A binder for this site on a transposase DDE domain-containing protein from the PVC group faces a mixed chemical problem. The surface presents the backbone of a β-strand, nonpolar and aromatic side chains, and several positive charges. Covering the nonpolar groups is generally favorable, but any polar group that loses its water in the process needs a new partner.

Target sequence: MLPTRPRCFLDVYYTSTIKEKDSSMGNPILKRNALVKKLGQCSEFVRGSISSVCATCNRAHCICKRKPSRRAYRLTYKDSQQKTRIVYVPRSRLPRIRKMIANYARLRKLIEQLVETNIEVFKEEARR

Starting minibinder, 91 residues: MLRELRRQERRAARQMRSRRARRQARRFFREMRRRYRRRGRIESLDELAEFIAGAYMEVLGESFLFLDDDSATIEMPDGSRFEIDMRELLQ

This is the structural model for those sequences.
């Protein structure tokens, strides 16, 4: 049974008398290490949004008198200079772009978990 | 605009890696000219970007369209690319 009580900022030594559960979830330094590993594995991501427009009038809510039969899809994102960019994406590539946007959401969650975990490490160190 | 569209069509055709991509590029510029004759004058880069997107959606649905402030780039399925100089079209 792994120890659940953290130690100093390195946290490699702790009392052997405490019965432990899953160490990666109870020890903030081990949790941090696991999150950093997951972060390094998250490489294909895009921050942006997908929207669709009528292929004839180019509006989200079609104003054509005939019913619109085709939708075009576009990725909107900001570049390194914070300028808004638009990329029209072929329908066959849409699943991949949506996956990359979802991966960005995963990346953001991992970063938030790291932020919270680092606060836990800081609190544990401050108790000492 | 029609003369500039023919000039840019020739430029784009030279940049295509395959006969199919070249045909698709020429078809795109033909659609641009068809739409321009029906619509008439385009007076701003924003209007021109929407105009380009419309022609792209009609004939190049398996390609990417990248829009910039004063240019548009189309990437064909075979990886060939051509740029549309939007300021030249608005001269």
């Amino acid at each position: 049974m792994l120890p659940t009580r953290p130690r100093c900022f390195l946290d490699v030594y702790y009392t052997s008398t405490i019965k432990e559960k899953d160490s990666s979830m109870g020890n903030p330094i081990l949790k941090r290490n696991a999150l950093v590993k997951k972060l390094g594995q998250c490489s294909e991501f895009v921050r942006g949004s997908i929207s669709s427009v009528c292929a004839t009038c180019n509006r989200a809510h079609c104003i054509c008198k005939r019913k619109p039969s085709r939708r075009a899809y576009r990725l909107t994102y900001k570049d390194s200079q914070q300028k808004t960019r638009i990329v029209y994406v072929p329908r066959s590539r849409l699943p991949r772009i949506r996956k990359m946007i979802a991966n960005y959401a995963r990346l953001r969650k991992l970063i938030e978990q790291l932020v919270e975990t680092n606060i836990e490490v800081f609190k544990e160190e401050a108790r000492r | 605009m029609l003369r500039e569209l023919r000039r840019q069509e020739r430029r784009a055709a030279r940049q295509m890696r395959s006969r199919r991509a070249r045909r698709q590029a020429r078809r795109f510029f033909r659609e641009m000219r068809r739409r321009y004759r029906r619509r008439g004058r385009i007076e701003s880069l924003d209007e021109l970007a929407e105009f380009i997107a419309g022609a792209y959606m009609e004939v190049l649905g398996e390609s990417f369209l990248f829009l910039d402030d004063d240019s548009a780039t189309i990437e064909m399925p075979d990886g060939s690319r051509f740029e549309i100089d939007m300021r030249e079209l608005l001269q």

All structures and binding effects described here are computed predictions, and none has been measured. Target residues are always labeled as such; all others belong to the binder.

In the starting model, Leu65 and Leu67 in the binder's first strand form backbone hydrogen bonds with target Tyr88 and Ile86, respectively. The third helix also rests against target Tyr88, while acidic side chains pair with target Arg70, Lys83 and Arg85.

## Step 1: Positions 62, 64 and 66

Together, E62K, F64A and F66M are strongly disfavored by the calculation. Beforehand, loop residue Glu62 hydrogen-bonds to target Ser92, while on the strand Phe64 covers target Val89, Pro90 and Arg93, and Phe66 covers target Val87. The variant cannot be placed reliably on the target. Losing aromatic surface is a plausible cause, though the charge reversal may contribute. The starting design remains the running best.

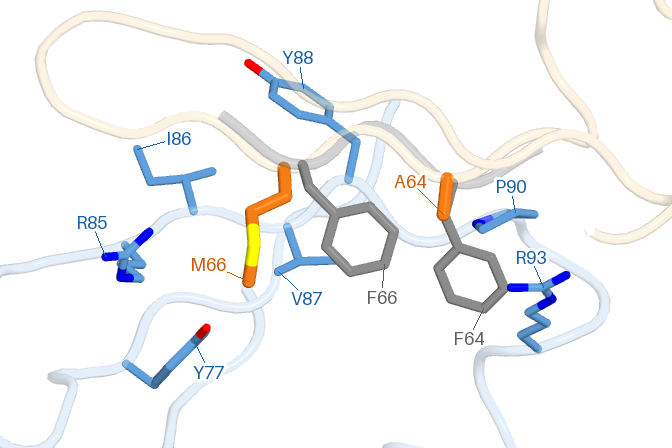
F64A and F66M near target Val87, Tyr88, Pro90 and Arg93, with old side chains in gray, new ones in orange and target residues in blue. These views use one predicted model apiece and draw its polar contacts as dashes; only those that persist from model to model count as bonds in the text.

## Step 2: Position 67

The strand substitution L67V gives a poorer predicted binder and is dropped. Valine keeps both the backbone bond to target Ile86 and the contact with target Tyr88. Its shorter, β-branched side chain may simply fill the space less well.

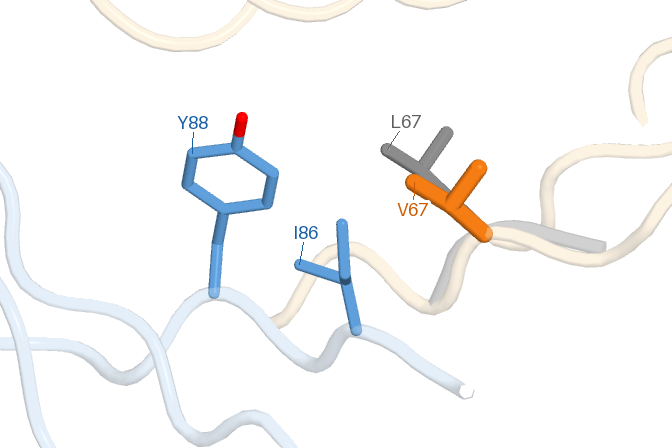
L67V beside target Ile86 and Tyr88.

## Step 3: Positions 50, 57 and 68

The combination E50N, M57E and D68W is computed to be favorable and becomes the running best. In the third helix, Glu57 gives up methionine's packing against target Ala55 and Tyr88, keeps the contact with target Ala72 and the backbone hydrogen bond to target Arg70, and adds a salt bridge to that arginine. Position 50 only grazes target Asn58, before and after.

In the loop, Trp68 lies against target Arg85, replacing aspartate's salt bridges to target Lys83 and Arg85, and Asp69 picks up the pairing with that arginine. An indole ring suits arginine's flat guanidinium group, but no single substitution can be credited.

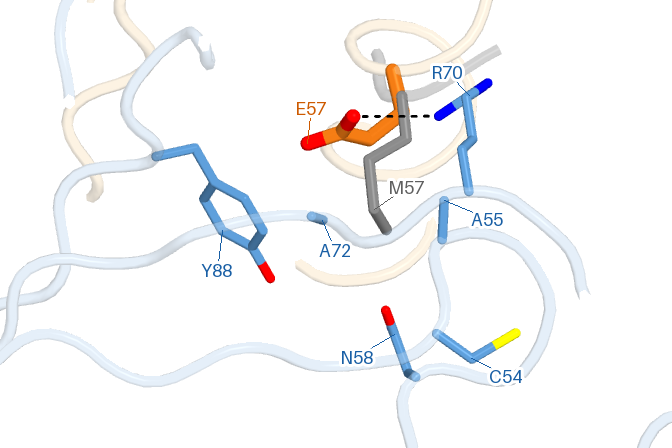
M57E among target Ala55, Arg70, Ala72 and Tyr88.

## Step 4: Position 63

S63A leaves predicted binding essentially unchanged and is not kept. Either loop residue only brushes target Tyr88 and Pro90, so the serine hydroxyl appears to contribute little.

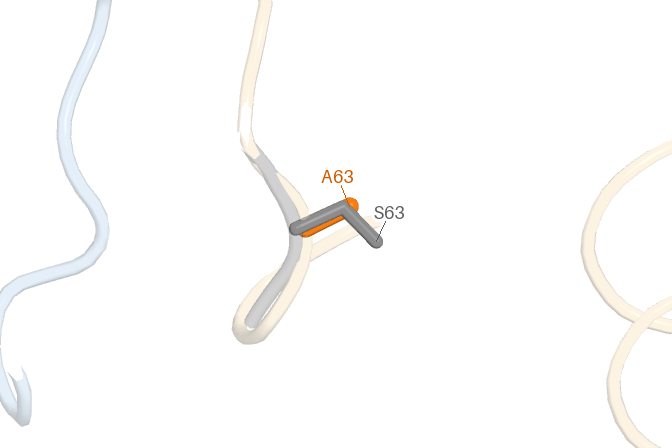
S63A, with no target residue close enough to be drawn.

## Step 5: Position 56

Y56K yields a far better predicted binder and joins the running best. Tyr56, in the third helix, rests against target Tyr88, whereas lysine hardly reaches it. The contacts do not explain so large a gain, although relief of crowding is one possibility.

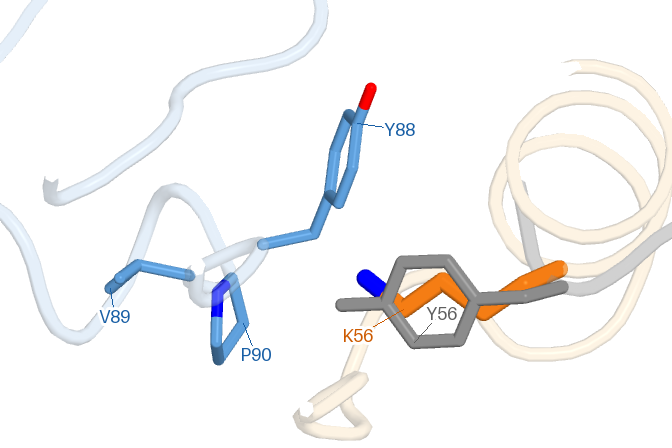
Y56K near target Tyr88, Val89 and Pro90.

## Step 6: Positions 57, 61 and 63

The calculation disfavors E57Q, G61A and S63R, and the set is discarded. Gln57 keeps glutamate's current contacts with target Ala55, Ala72 and Arg70, and loop positions 61 and 63 stay marginal. Glu62 even gains contact with target Pro90 and a hydrogen bond to the backbone of target Arg91. The cost may instead lie in adding net positive charge near a basic surface, or in losing glycine's flexibility.

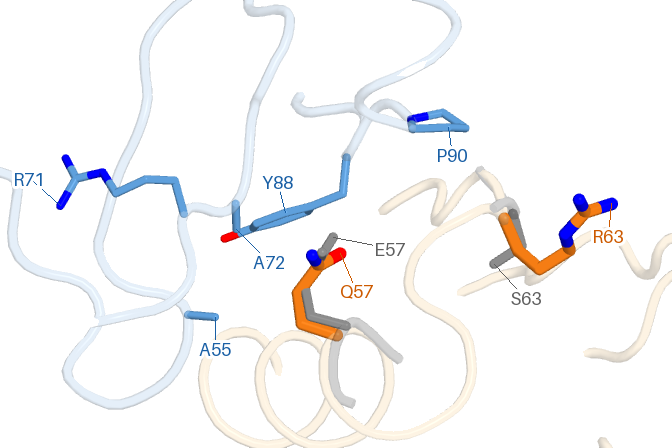
E57Q and S63R with target Ala55, Ala72, Tyr88 and Pro90.

## Step 7: Positions 53, 56, 62 and 64

With A53L, K56F, E62R and F64E, the design is a far poorer predicted binder, so the running best stands. Previously Ala53 touches target Tyr88, Lys56 skims it, Glu62 bonds to target Ser92, and Phe64 covers target Val89 and Pro90. No dependable complex emerges afterward. A carboxylate on that nonpolar patch could be costly, as could the return of a ring at position 56.

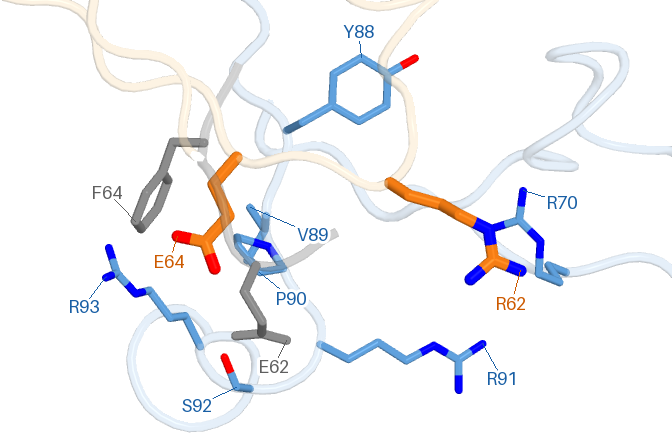
F64E and E62R near target Val89, Pro90, Ser92 and Arg93.

## Step 8: Position 88

E88K, in the binder's fourth helix, is computed to be roughly neutral and is not retained. Neither side chain makes a lasting contact with the target, which probably explains why the charge reversal matters so little.

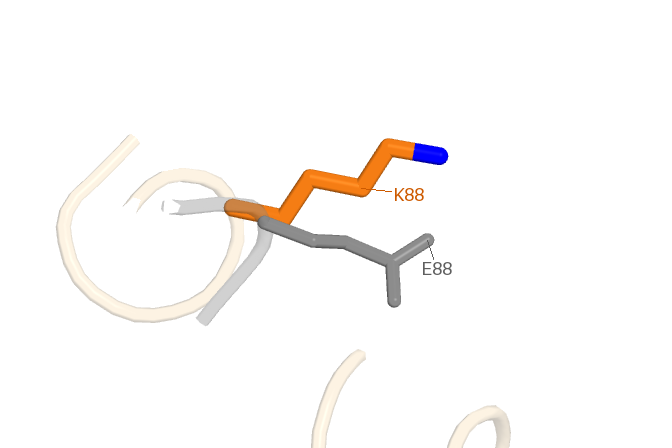
The binder's E88K, with no target residue near enough to appear.

## Step 9: Positions 53, 57 and 58

A53W, E57R and E58Q are computed to be highly unfavorable and are set aside. The old helix residues meet target Tyr88, Ala55, Ala72 and Arg70; the new ones have no reliable bound arrangement. Gln58 cannot preserve the salt bridge to target Arg70, Arg57 may repel that same residue, and tryptophan may be too bulky at position 53.

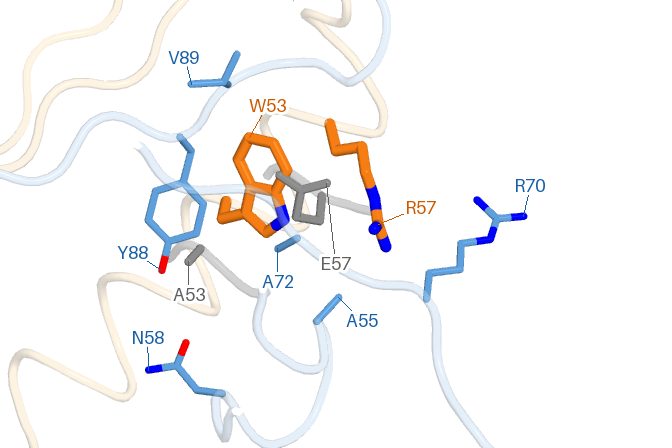
E57R and A53W with target Ala55, Arg70, Ala72 and Tyr88.

## Step 10: Positions 56, 57, 63 and 69

Combining K56F, E57M, S63G and D69E produces a much poorer predicted binder, leaving the running best unchanged. Lys56 and Ser63 are peripheral, but Glu57 sits against target Ala55 and Ala72, and Asp69 pairs with target Lys83 and Arg85. The new contacts are too uncertain to read. The set reverses M57E and restores an aromatic residue at 56, so it may undo earlier gains.

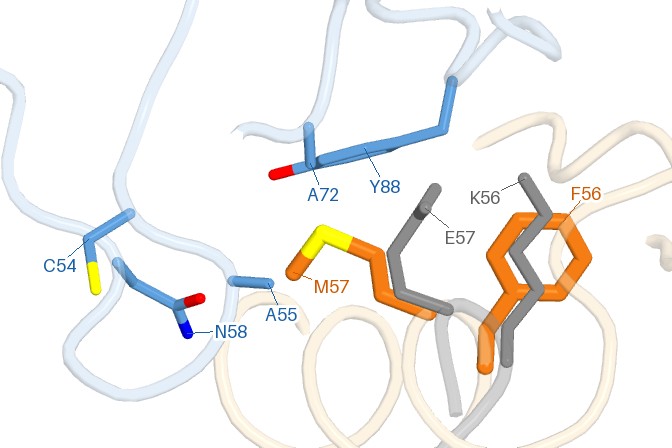
E57M and K56F near target Ala55, Ala72 and Tyr88.

## Step 11: Position 65

L65H alone is strongly disfavored by the calculation and is rejected. Leu65 engages target Tyr88 through both backbone and side chain, and with histidine the model finds no convincing placement. Since histidine offers the same backbone groups, the likely problem is a polar ring where the strand needs aliphatic packing.

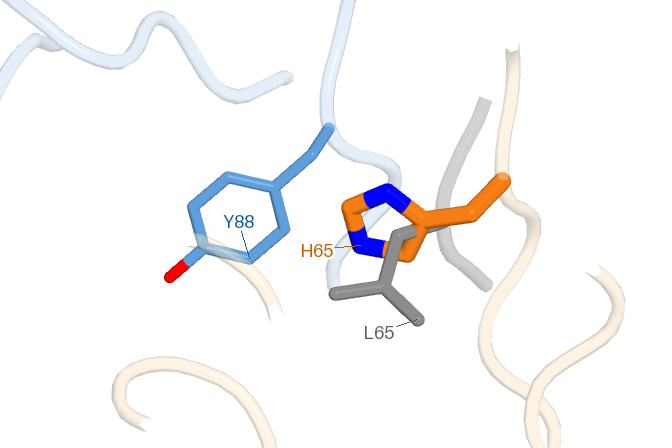
L65H beside target Tyr88.

## Step 12: Positions 53, 63, 64 and 75

A53M, S63A, F64Y and E75T are favored by the calculation, and all enter the running best. Where Ala53 touches only target Tyr88, the flexible Met53 also reaches target Ala55 and Ala72. Tyr64 stays on target Val89 and Pro90 while exchanging target Arg93 for target Val87. Ala63 remains peripheral, and position 75, in the second strand, has no persistent target contact.

Broader nonpolar packing may outweigh the accompanying losses: Glu57's backbone hydrogen bond to target Arg70 and Asp69's packing against target Lys83. The individual contributions remain unresolved.

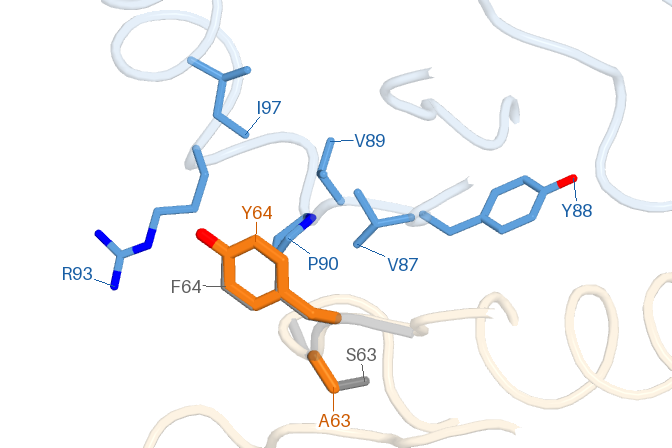
F64Y and S63A near target Val87, Tyr88, Val89, Pro90 and Arg93.

## Step 13: Positions 57, 58, 63 and 67

The variant carrying E57Q, E58S, A63L and L67I is a far poorer predicted binder and is dropped. Its position on the target is uncertain. Serine cannot replace Glu58's salt bridge to target Arg70, and isoleucine may fit against target Ile86 and Tyr88 less well than Leu67. That would agree with the result for valine, which is also β-branched.

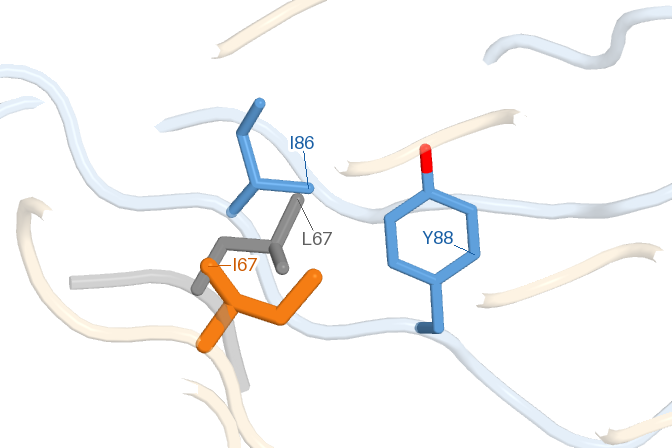
L67I beside target Ile86 and Tyr88.

## Step 14: Position 66

F66L is computed to be unfavorable, so phenylalanine stays. Both strand residues contact target Val87, but the ring presumably offers a broader surface, and it may also support the strand conformation better.

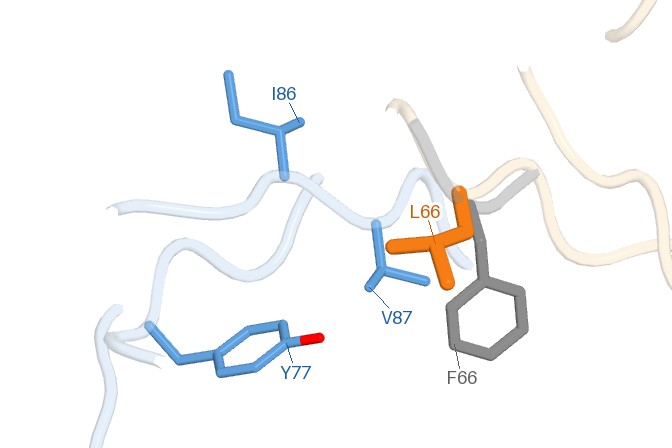
F66L with target Tyr77, Ile86 and Val87.

## Step 15: Positions 53, 57, 65 and 69

The calculation strongly disfavors M53A, E57F, L65I and D69E, and none is kept. No trustworthy complex is obtained. Alanine lacks Met53's reach toward target Ala55 and Ala72, and isoleucine may disturb the fit that Leu65 makes with target Tyr88. The ring at 57 or the longer acid at 69 could also contribute.

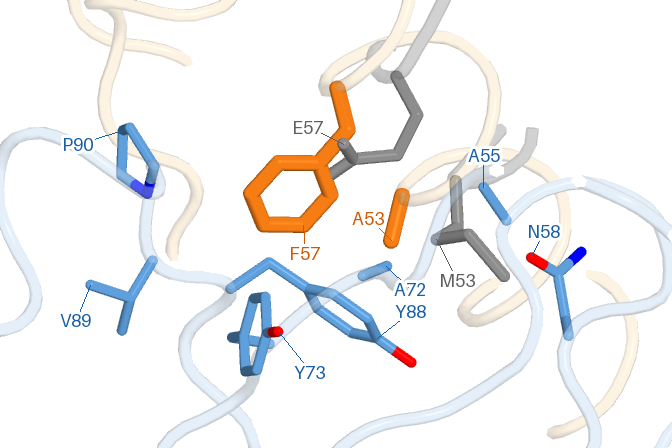
E57F and M53A near target Ala55, Ala72 and Tyr88.

## Step 16: Positions 66, 68 and 69

F66H, W68D and D69E make a much poorer predicted binder and are not adopted. His66 still touches target Val87, and Asp68 replaces tryptophan's packing against target Arg85 with a salt bridge. Glu69 pairs with target Lys83 but no longer with target Arg85, and Leu67 loses its packing against target Ile86. The new ion pair apparently does not compensate for these losses and the more polar ring at 66.

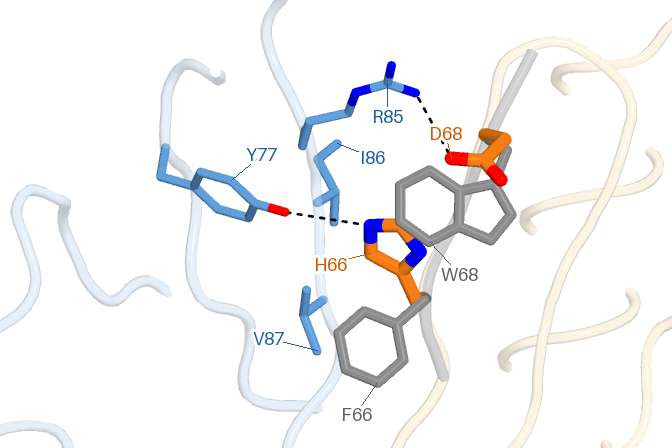
F66H and W68D with target Tyr77, Arg85, Ile86 and Val87.

## What the target wants from a binder

The overall best is the design from step 12, a far better predicted binder than the start, with a confidently modeled interface. It carries E50N, A53M, Y56K, M57E, S63A, F64Y, D68W and E75T.

Final sequence: MLRELRRQERRAARQMRSRRARRQARRFFREMRRRYRRRGRIESLDELANFIMGAKEEVLGEAYLFLWDDSATITMPDGSRFEIDMRELLQ

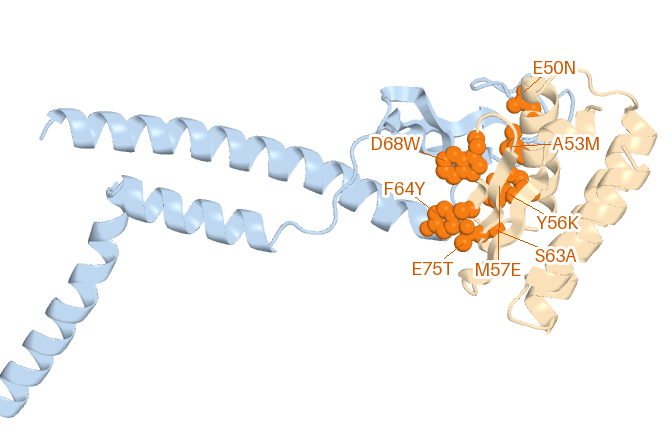
The final complex, with the target in pale blue, the binder in pale orange and side chains that differ from the start as orange spheres.

The predictions favor a binder strand that pairs with the backbone of target Ile86 and Tyr88 and covers the neighboring nonpolar surface. Single substitutions support leucine over histidine at 65, phenylalanine over leucine at 66, and leucine over valine at 67. In the adjoining helix, they strongly support lysine over tyrosine at 56, despite its minimal contact.

Other preferences rest on grouped substitutions and are less certain. The favored design has an aromatic residue at 64 over target Val89 and Pro90, a flexible nonpolar Met53 alongside Glu57 at target Ala55 and Ala72, and Trp68 against target Arg85. Polar partners surround this core: Asn50 for target Asn58, Glu58 for target Arg70, Glu62 for target Ser92, and Asp69 for target Lys83 and Arg85.

The calculations argue against shrinking the strand's nonpolar side chains or replacing them with histidine or a charged residue, and against an aromatic ring at 56. They also disfavor every tested combination that removes the acid at 57, 58 or 62, or lengthens it at 69.